User: The target is the addiction module toxin RelE from Enterobacterales.

Target sequence: MVNNKKKKAHPVKLMDEARAELFSLDAVNRAEFISAIDDFELYGPAHAMVDTEKIEGELYELKTQSPTHWLRGFYFHLQDGLYVITHIFAKKTNKTPKANKEIGLTRYKAFKEAMTRAAIVKSKKSGK

Starting minibinder: SFFEEFAKEDPEVIRFLKRNYGDDSSSFANEVFDYLIKEGEAKGLSAEEAKAELQAVLRSLKQ

Co-folded model of the target and the binder:
Amino acid sequence: MVNNKKKKAHPVKLMDEARAELFSLDAVNRAEFISAIDDFELYGPAHAMVDTEKIEGELYELKTQSPTHWLRGFYFHLQDGLYVITHIFAKKTNKTPKANKEIGLTRYKAFKEAMTRAAIVKSKKSGK
Amino acid sequence: SFFEEFAKEDPEVIRFLKRNYGDDSSSFANEVFDYLIKEGEAKGLSAEEAKAELQAVLRSLKQ
Repeated sequence: MVNNKKKKAHPVKLMDEARAELFSLDAVNRAEFISAIDDFELYGPAHAMVDTEKIEGELYELKTQSPTHWLRGFYFHLQDGLYVITHIFAKKTNKTPKANKEIGLTRYKAFKEAMTRAAIVKSKKSGK
Repeated sequence: SFFEEFAKEDPEVIRFLKRNYGDDSSSFANEVFDYLIKEGEAKGLSAEEAKAELQAVLRSLKQ
């Protein structure tokens, strides 16, 4: 191998709600999800060992599992290779509950609206 | 200390930080570190105390 150092070229941030959800998982599930995010930051959505799937529009699903649960994280690409996780949950069945999809989409839309609002405020300051 | 007990209950989070937190920390490693500092603050530590104690725990793992 030419280089043993690993570069994390796909930075991941968590919305405050998703970070709280991560740390509310039991330790086994949390460890698995941390490993999945670690892998994602290294390899990205196209080459990660964890599975990914498009949910709706710009929202995607990161998939992993523990011995007891399927683990899911909804995410989107913000810009410049930065990804944002909106919702993390554990489930006992393979099917993704409709309520979790709605949570992920609602948070994504709220995040995008907040970004638009911030851009408007910044533009007004620059226009002075 | 709080972080010594945390490391016993959640060793994989601590191992993740030991591997990934430092001069070129990943975005996610920074998120986890900062979260733990806030947890230490919630238990009554100053930010400086929490940071020093967490870093000491990270350094003390394996000899």

Advisor: The structures and binding effects that follow are predicted rather than measured, so they may be mistaken.

User: What's the binding outcome of the first step, V13T+N20K?

Advisor: A predicted improvement, so both swaps carry forward into the incumbent, the best design so far. Binder Asn20 only grazes target Lys8 and Asp38, whereas the longer, positive Lys20 forms a salt bridge with Asp38. Binder Thr13 keeps valine's contact with target Ile34 but gives up Arg30. Elsewhere, binder Asp10 settles against target Ala27, and binder Ser26 leaves target Lys8. The new charge pair plausibly helps, though neither swap is tested alone.

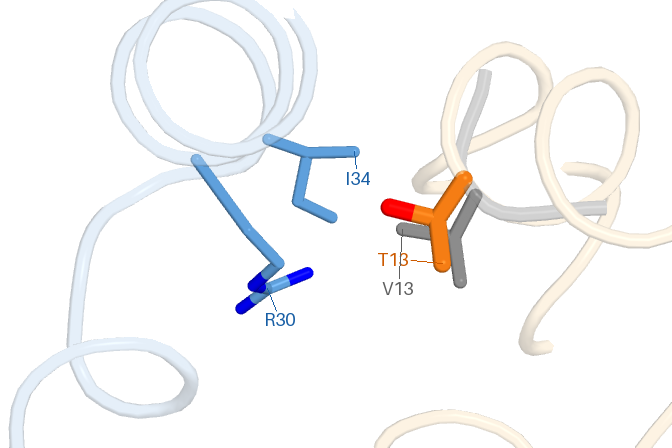
V13T beside target Arg30 and Ile34, with the old side chain gray, the new one orange and target residues blue. Here and below, any dashes link polar atoms that lie close in one sampled model; the text goes by what most predictions agree on, which may be fewer bonds.

User: Would S26Y+S27G+V32F+L36F make the binder better?

Advisor: Probably not; it looks far worse, and no reliable complex is predicted. In the incumbent, binder Ser26 hydrogen bonds to target Glu41, and binder Ser27 to the backbone of target Val12. Binder Val32 rests against target Phe23, which binder Leu36 just brushes. Losing both serines may undo those bonds, while the new rings could crowd Phe23. The incumbent stays.

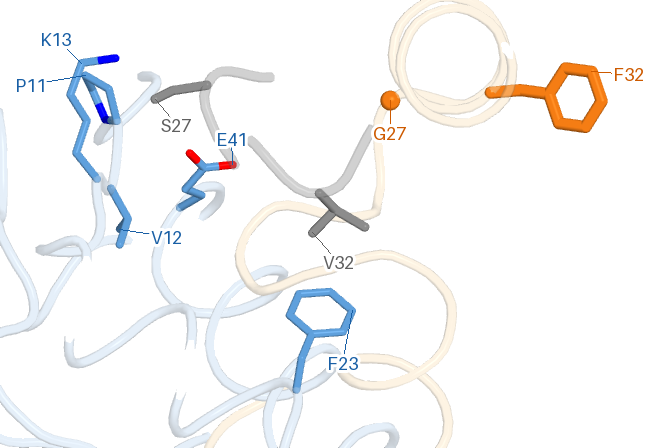
V32F and S27G, overlaid on the earlier pose, near target Pro11, Val12 and Phe23.

User: With K20A+F28L+E31R+Y35I, does the binder become less sticky toward the target?

Advisor: Yes, it is predicted to be far less sticky, with no dependable placement, so these swaps are dropped. Binder Phe28 normally nestles among target Leu14, Leu22, Ile34, Ile37 and Glu41, and binder Tyr35 lies against target Arg19 and Phe23. Smaller side chains may cover these surfaces poorly. Alanine also removes the binder's Lys20 salt bridge, and E31R puts a positive charge where glutamate pairs with target Arg19.

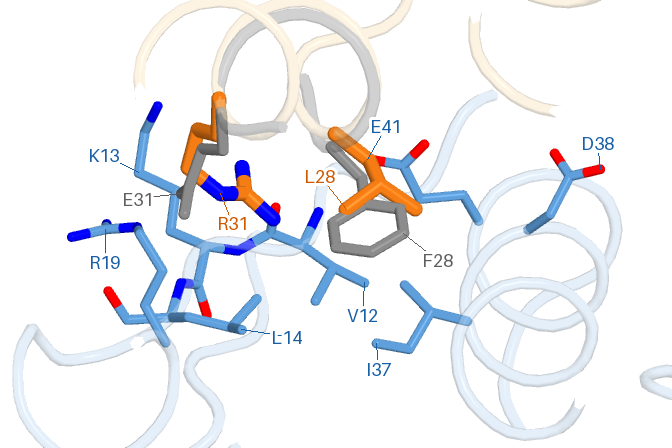
F28L and E31R, overlaid on the earlier pose, near target Leu14, Arg19 and Ile37.

User: Might E9T+D10A+F16L+F28Y be expected to bind more poorly?

Advisor: Yes, much poorer binding is expected, and the incumbent holds. The new contacts are uncertain. Binder Glu9 hardly meets the target, but binder Asp10 pairs with target Arg30, which alanine cannot do. Leucine offers less surface than binder Phe16 to target Ile34 and Asp38, and binder Tyr28 would bring a hydroxyl into a mostly oily site. Any of these could contribute.

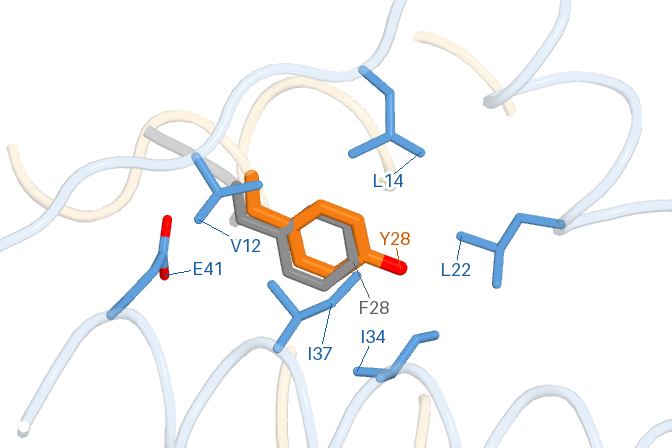
F28Y among target Leu14, Leu22, Ile34, Ile37 and Glu41.

User: Does T13M+F28M reduce the binder's affinity?

Advisor: Yes, predicted affinity falls sharply, and neither swap is kept. Binder Met28 still touches target Ile34 and Ile37 but loses Leu14, Leu22 and Glu41, including the hydrogen bond from its backbone to Glu41. Binder Met13 shifts from target Ile34 to Phe23 and Arg30. Other contacts move too: binder Ser27 replaces Ser26 in bonding to target Glu41, and binder Asp10 and Glu12 leave target Ala27 and Ala31. A flexible chain may substitute poorly for the broad ring, although either swap could be responsible.

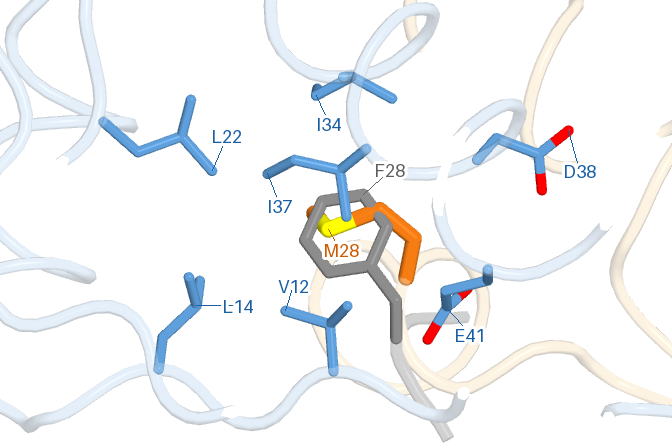
F28M among target Leu14, Leu22, Ile34, Ile37 and Glu41.

User: Predict the consequence of E31H+L36V for target engagement.

Advisor: Much weaker engagement is predicted, without a trustworthy bound structure, so the incumbent remains. Binder Glu31 lies along target Lys13, hydrogen bonds to the backbone of target Leu14 and pairs with target Arg19. Histidine, usually neutral and differently shaped, may not reproduce that arrangement. Binder Leu36 only skims target Phe23, but valine there could also unsettle the binder's helix.

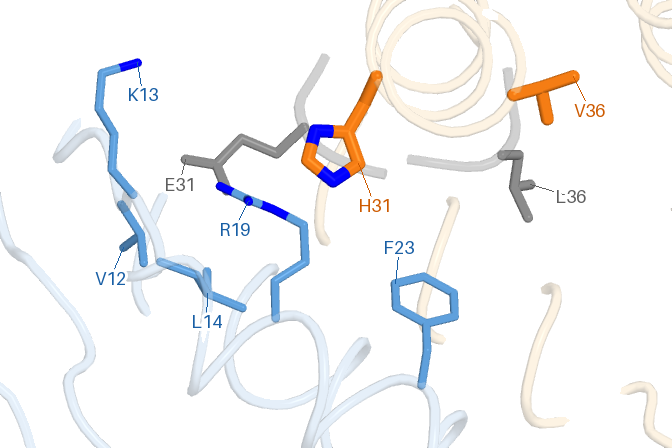
E31H and L36V, overlaid on the earlier pose, near target Leu14, Arg19 and Phe23.

User: What's the binding outcome of F16V+F28R?

Advisor: A large predicted reduction, and the pair is set aside. Where this variant would sit is unclear. In the incumbent, binder Phe16 and Phe28 both press on target Ile34. Valine probably covers less of that helix, and arginine would carry a charge into the hydrophobic patch, a cost that nearby target Glu41 may not offset.

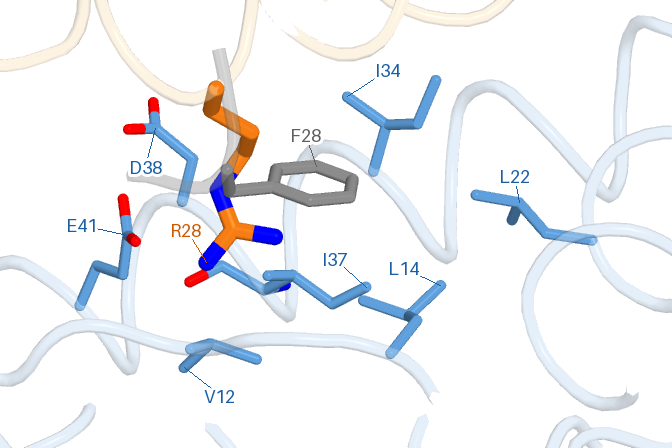
F28R, overlaid on the earlier pose, among target Leu14, Leu22, Ile34 and Glu41.

User: Would D10N+R19A make the binder better?

Advisor: Probably not; it is predicted to be far worse, leaving the incumbent in place. Binder Asn10 makes a hydrogen bond to target Arg30 instead of a salt bridge, and loses target Ala27. The binder's own Arg19 pairs with target Asp38, while alanine there finds no steady partner. Binder Ser27 also loses its bond to target Val12, and binder Phe28 its packing against target Glu41. This suggests the charge pairs matter, without separating their contributions.

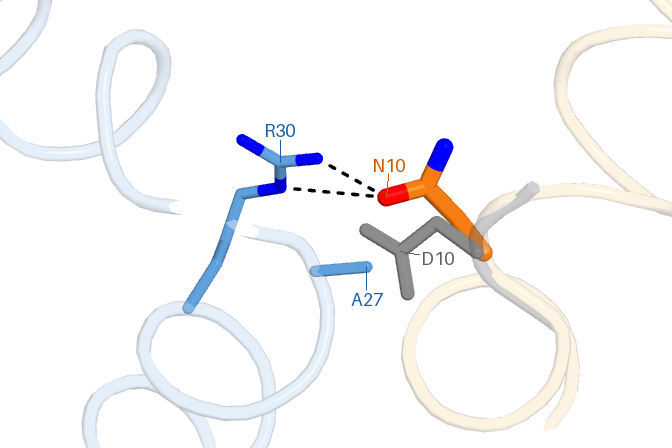
D10N beside target Ala27 and Arg30.

User: With F6L+E9D+R19Y+K20T, does the binder become less sticky?

Advisor: Yes, much less sticky in the prediction, which yields no convincing complex. Nothing carries forward. Binder Phe6 and Glu9 make only glancing contacts, but binder Arg19 and Lys20 both form salt bridges with target Asp38. Tyrosine and threonine remove those positive charges, a plausible cause, though shrinking Phe6 might also disturb the binder's fold.

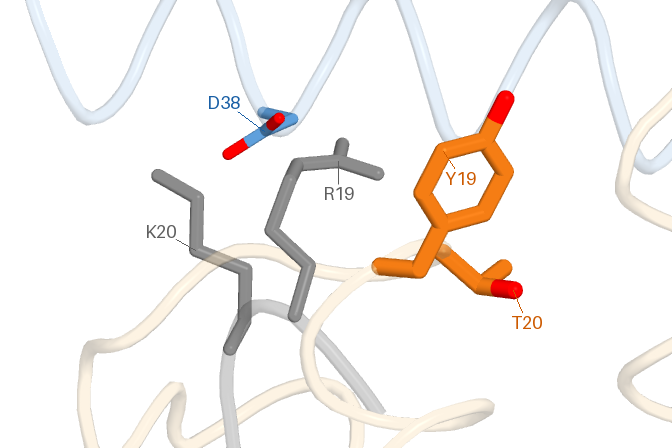
K20T and R19Y, overlaid on the earlier pose, near target Asp38.

User: Might E31S+E49Q be expected to bind more poorly?

Advisor: Yes, far poorer binding is expected, with the binder's position unresolved, so the incumbent stands. Binder Glu49 has no lasting contact with the target, which points suspicion toward E31S without proving it. Serine is uncharged and probably too short to reach the backbone of target Leu14 as glutamate does.

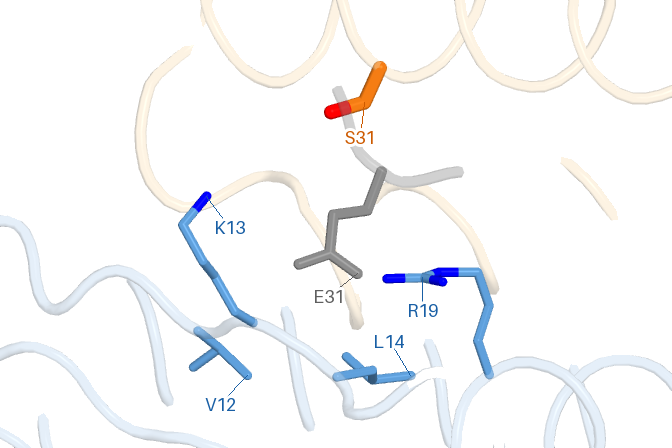
E31S, overlaid on the earlier pose, near target Lys13, Leu14 and Arg19.

User: Does E12L+D24G+E53L+L58I reduce affinity?

Advisor: Yes, computed affinity drops steeply, no clear binding arrangement emerges, and the swaps are discarded. Of these binder residues, only Glu12 steadily touches the target, at Ala31, so the contacts explain little. A looser binder loop at position 24 or altered packing in its fourth helix is possible, but speculative.

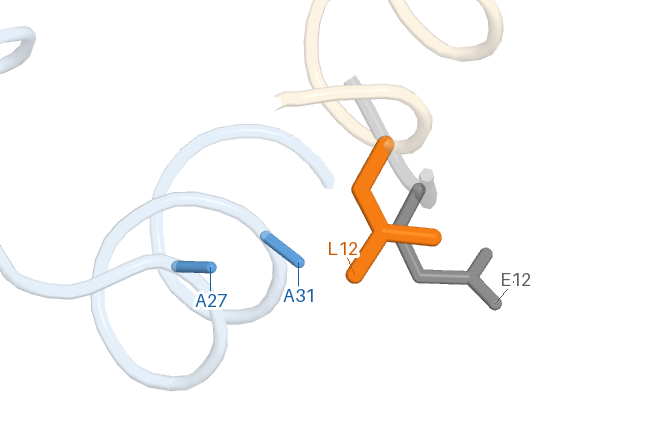
E12L beside target Ala27 and Ala31.

User: Predict the consequence of S27A+E31T+A47E+Q55D for engagement.

Advisor: Engagement is expected to be far weaker, and the incumbent is unchanged. The variant cannot be placed reliably. Binder Ala47 and Gln55 have no stable target partners, whereas binder Ser27 and Glu31 hydrogen bond to the backbone of a target strand, at Val12 and Leu14. Alanine lacks the hydroxyl and threonine lacks glutamate's reach, so the hold on that strand may be lost.

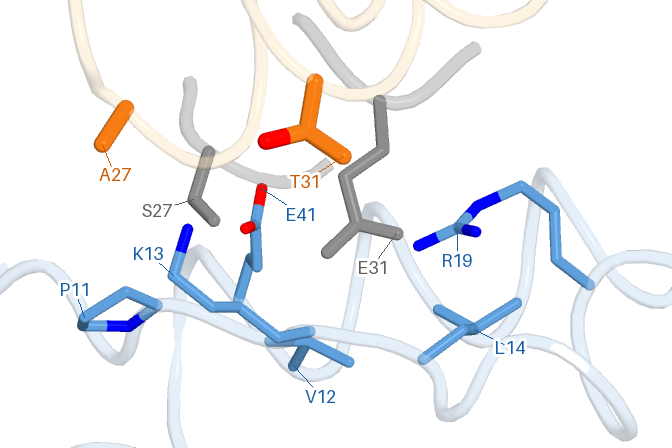
E31T and S27A, overlaid on the earlier pose, near target Pro11, Val12, Leu14 and Arg19.

User: What's the binding outcome of F6I+S27F+F28V+E31N?

Advisor: A large reduction is predicted, with no credible docking, so none is retained. Binder Phe6 is peripheral, but the other swaps reshape the binding face of the third helix. A bulky ring replaces binder Ser27 beside target Pro11, a small valine replaces binder Phe28, and binder Glu31 becomes shorter and neutral. Crowding in one spot and gaps in others could explain the result.

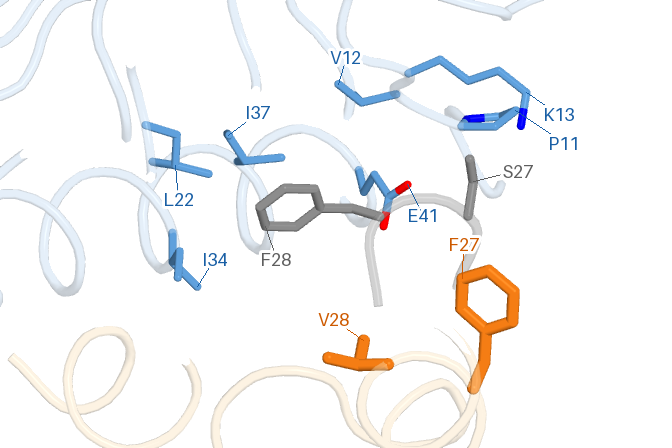
S27F and F28V, overlaid on the earlier pose, near target Pro11, Val12, Ile34 and Ile37.

User: Would E12F+S27M+V32T+Y35V make the binder better?

Advisor: Probably not; modelled binding is far worse and the geometry doubtful, so the incumbent continues. Binder Val32 and Tyr35 cover target Phe23, and a more polar threonine and a smaller valine may do so less well. Methionine removes the hydroxyl of binder Ser27, while binder Phe12 would add bulk beside target Ala31. These effects cannot be separated.

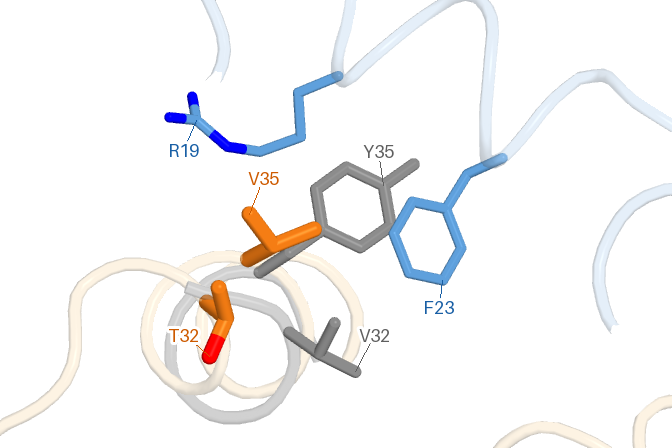
Y35V and V32T, overlaid on the earlier pose, near target Arg19 and Phe23.

User: With F16H+S26N+F28L+L36I, does the binder become less sticky?

Advisor: Yes, it is expected to be far less sticky, and the swaps are left behind. The new contacts are too uncertain to read. Replacing binder Phe16 and Phe28 probably thins the hydrophobic cover over target Ile34. Asparagine may also alter the bond from binder Ser26 to target Glu41, while binder Leu36 has little target contact to lose.

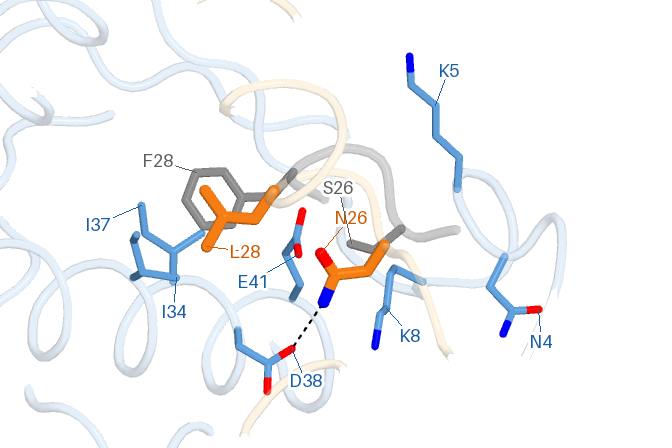
F28L and S26N near target Lys8, Ile34, Ile37 and Glu41.

User: Might S27A+E31M be expected to bind more poorly?

Advisor: Yes, much poorer binding is expected, with no well-defined complex, and the incumbent stays. Both swaps remove binder groups that hydrogen bond to the target backbone at Val12 and Leu14. Methionine roughly matches glutamate's length but has no carboxylate, suggesting that nonpolar contact alone serves this strand poorly.

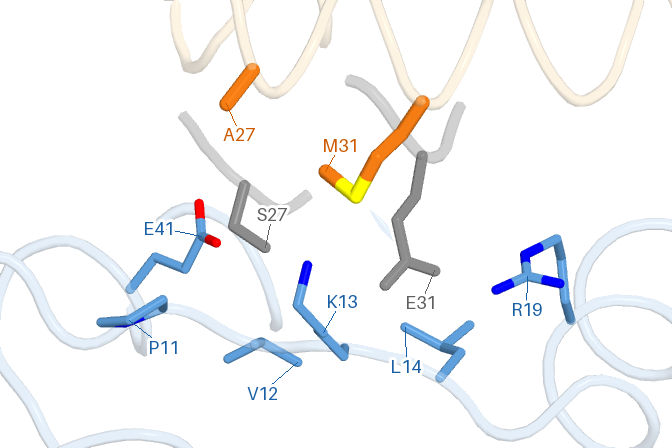
E31M and S27A, overlaid on the earlier pose, near target Val12, Lys13, Leu14 and Arg19.

User: Does E9K+F33Y+K38E+R59E reduce affinity?

Advisor: No, predicted affinity increases, and this variant becomes the incumbent. Binder Lys38 has no steady partner, but glutamate there forms a salt bridge with target Arg19. Binder Glu31 gives up its own bridge to that arginine while keeping its strand contacts, and binder Thr13 gains contact with target Phe23. Binder Lys9 only brushes target Ala27, as glutamate does, and binder positions 33 and 59 still make no lasting contact. The charge reversal near target Arg19 is a plausible explanation, but it is not isolated.

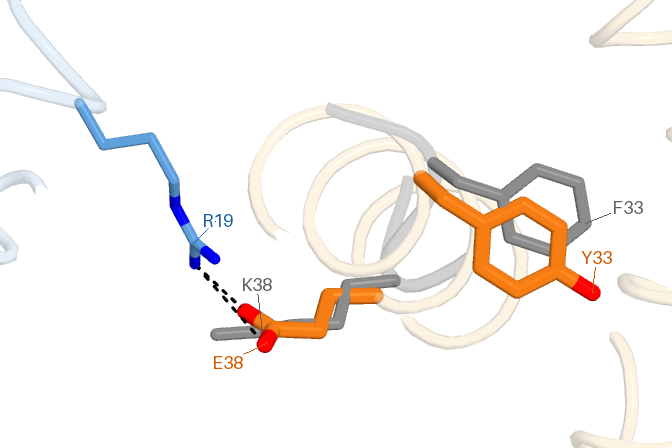
K38E and F33Y with target Arg19.

User: Which design comes out best overall?

Advisor: The current incumbent, carrying E9K+V13T+N20K+F33Y+K38E+R59E. It is predicted to bind far better than the starting design, and its interface is modelled with confidence.

Final sequence: SFFEEFAKKDPETIRFLKRKYGDDSSSFANEVYDYLIEEGEAKGLSAEEAKAELQAVLESLKQ

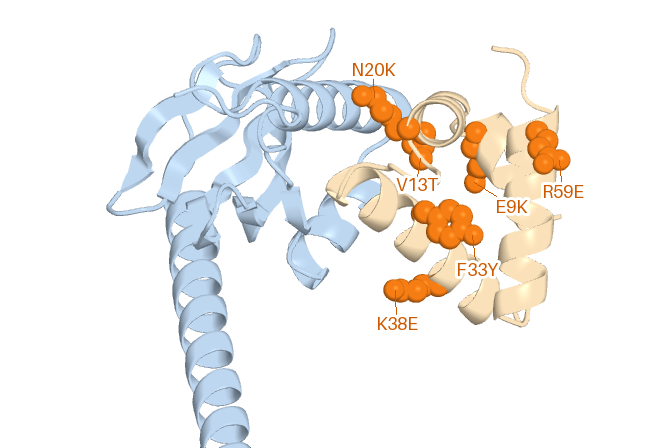
The whole final complex, with the target pale blue, the binder pale orange and side chains that differ from the start as orange spheres.

User: What does this target want from a binder?

Advisor: The predictions favor a hydrophobic center bordered by well-placed polar groups. At that center, binder Phe28 spans target Leu14, Leu22, Ile34 and Ile37. Binder Phe16 adds a ring over target Ile34, the compact binder Thr13 and Val32 meet target Phe23, and binder Tyr35 covers target Phe23 and Arg19.

Along the target strand, they favor a small hydroxyl at binder position 27 and glutamate at 31, both bonding to backbone, with binder Ser26 bonding to target Glu41 nearby. Around the rim, they favor opposite charges: binder Asp10 for target Arg30, binder Arg19 and Lys20 for target Asp38, and binder Glu38 for target Arg19.

They argue against shrinking the aromatic contacts or neutralizing the rim's charge pairs, and every variant replacing binder Ser27, Phe28 or Glu31 fares far worse. Because each step combines swaps, these preferences are inferences about individual positions.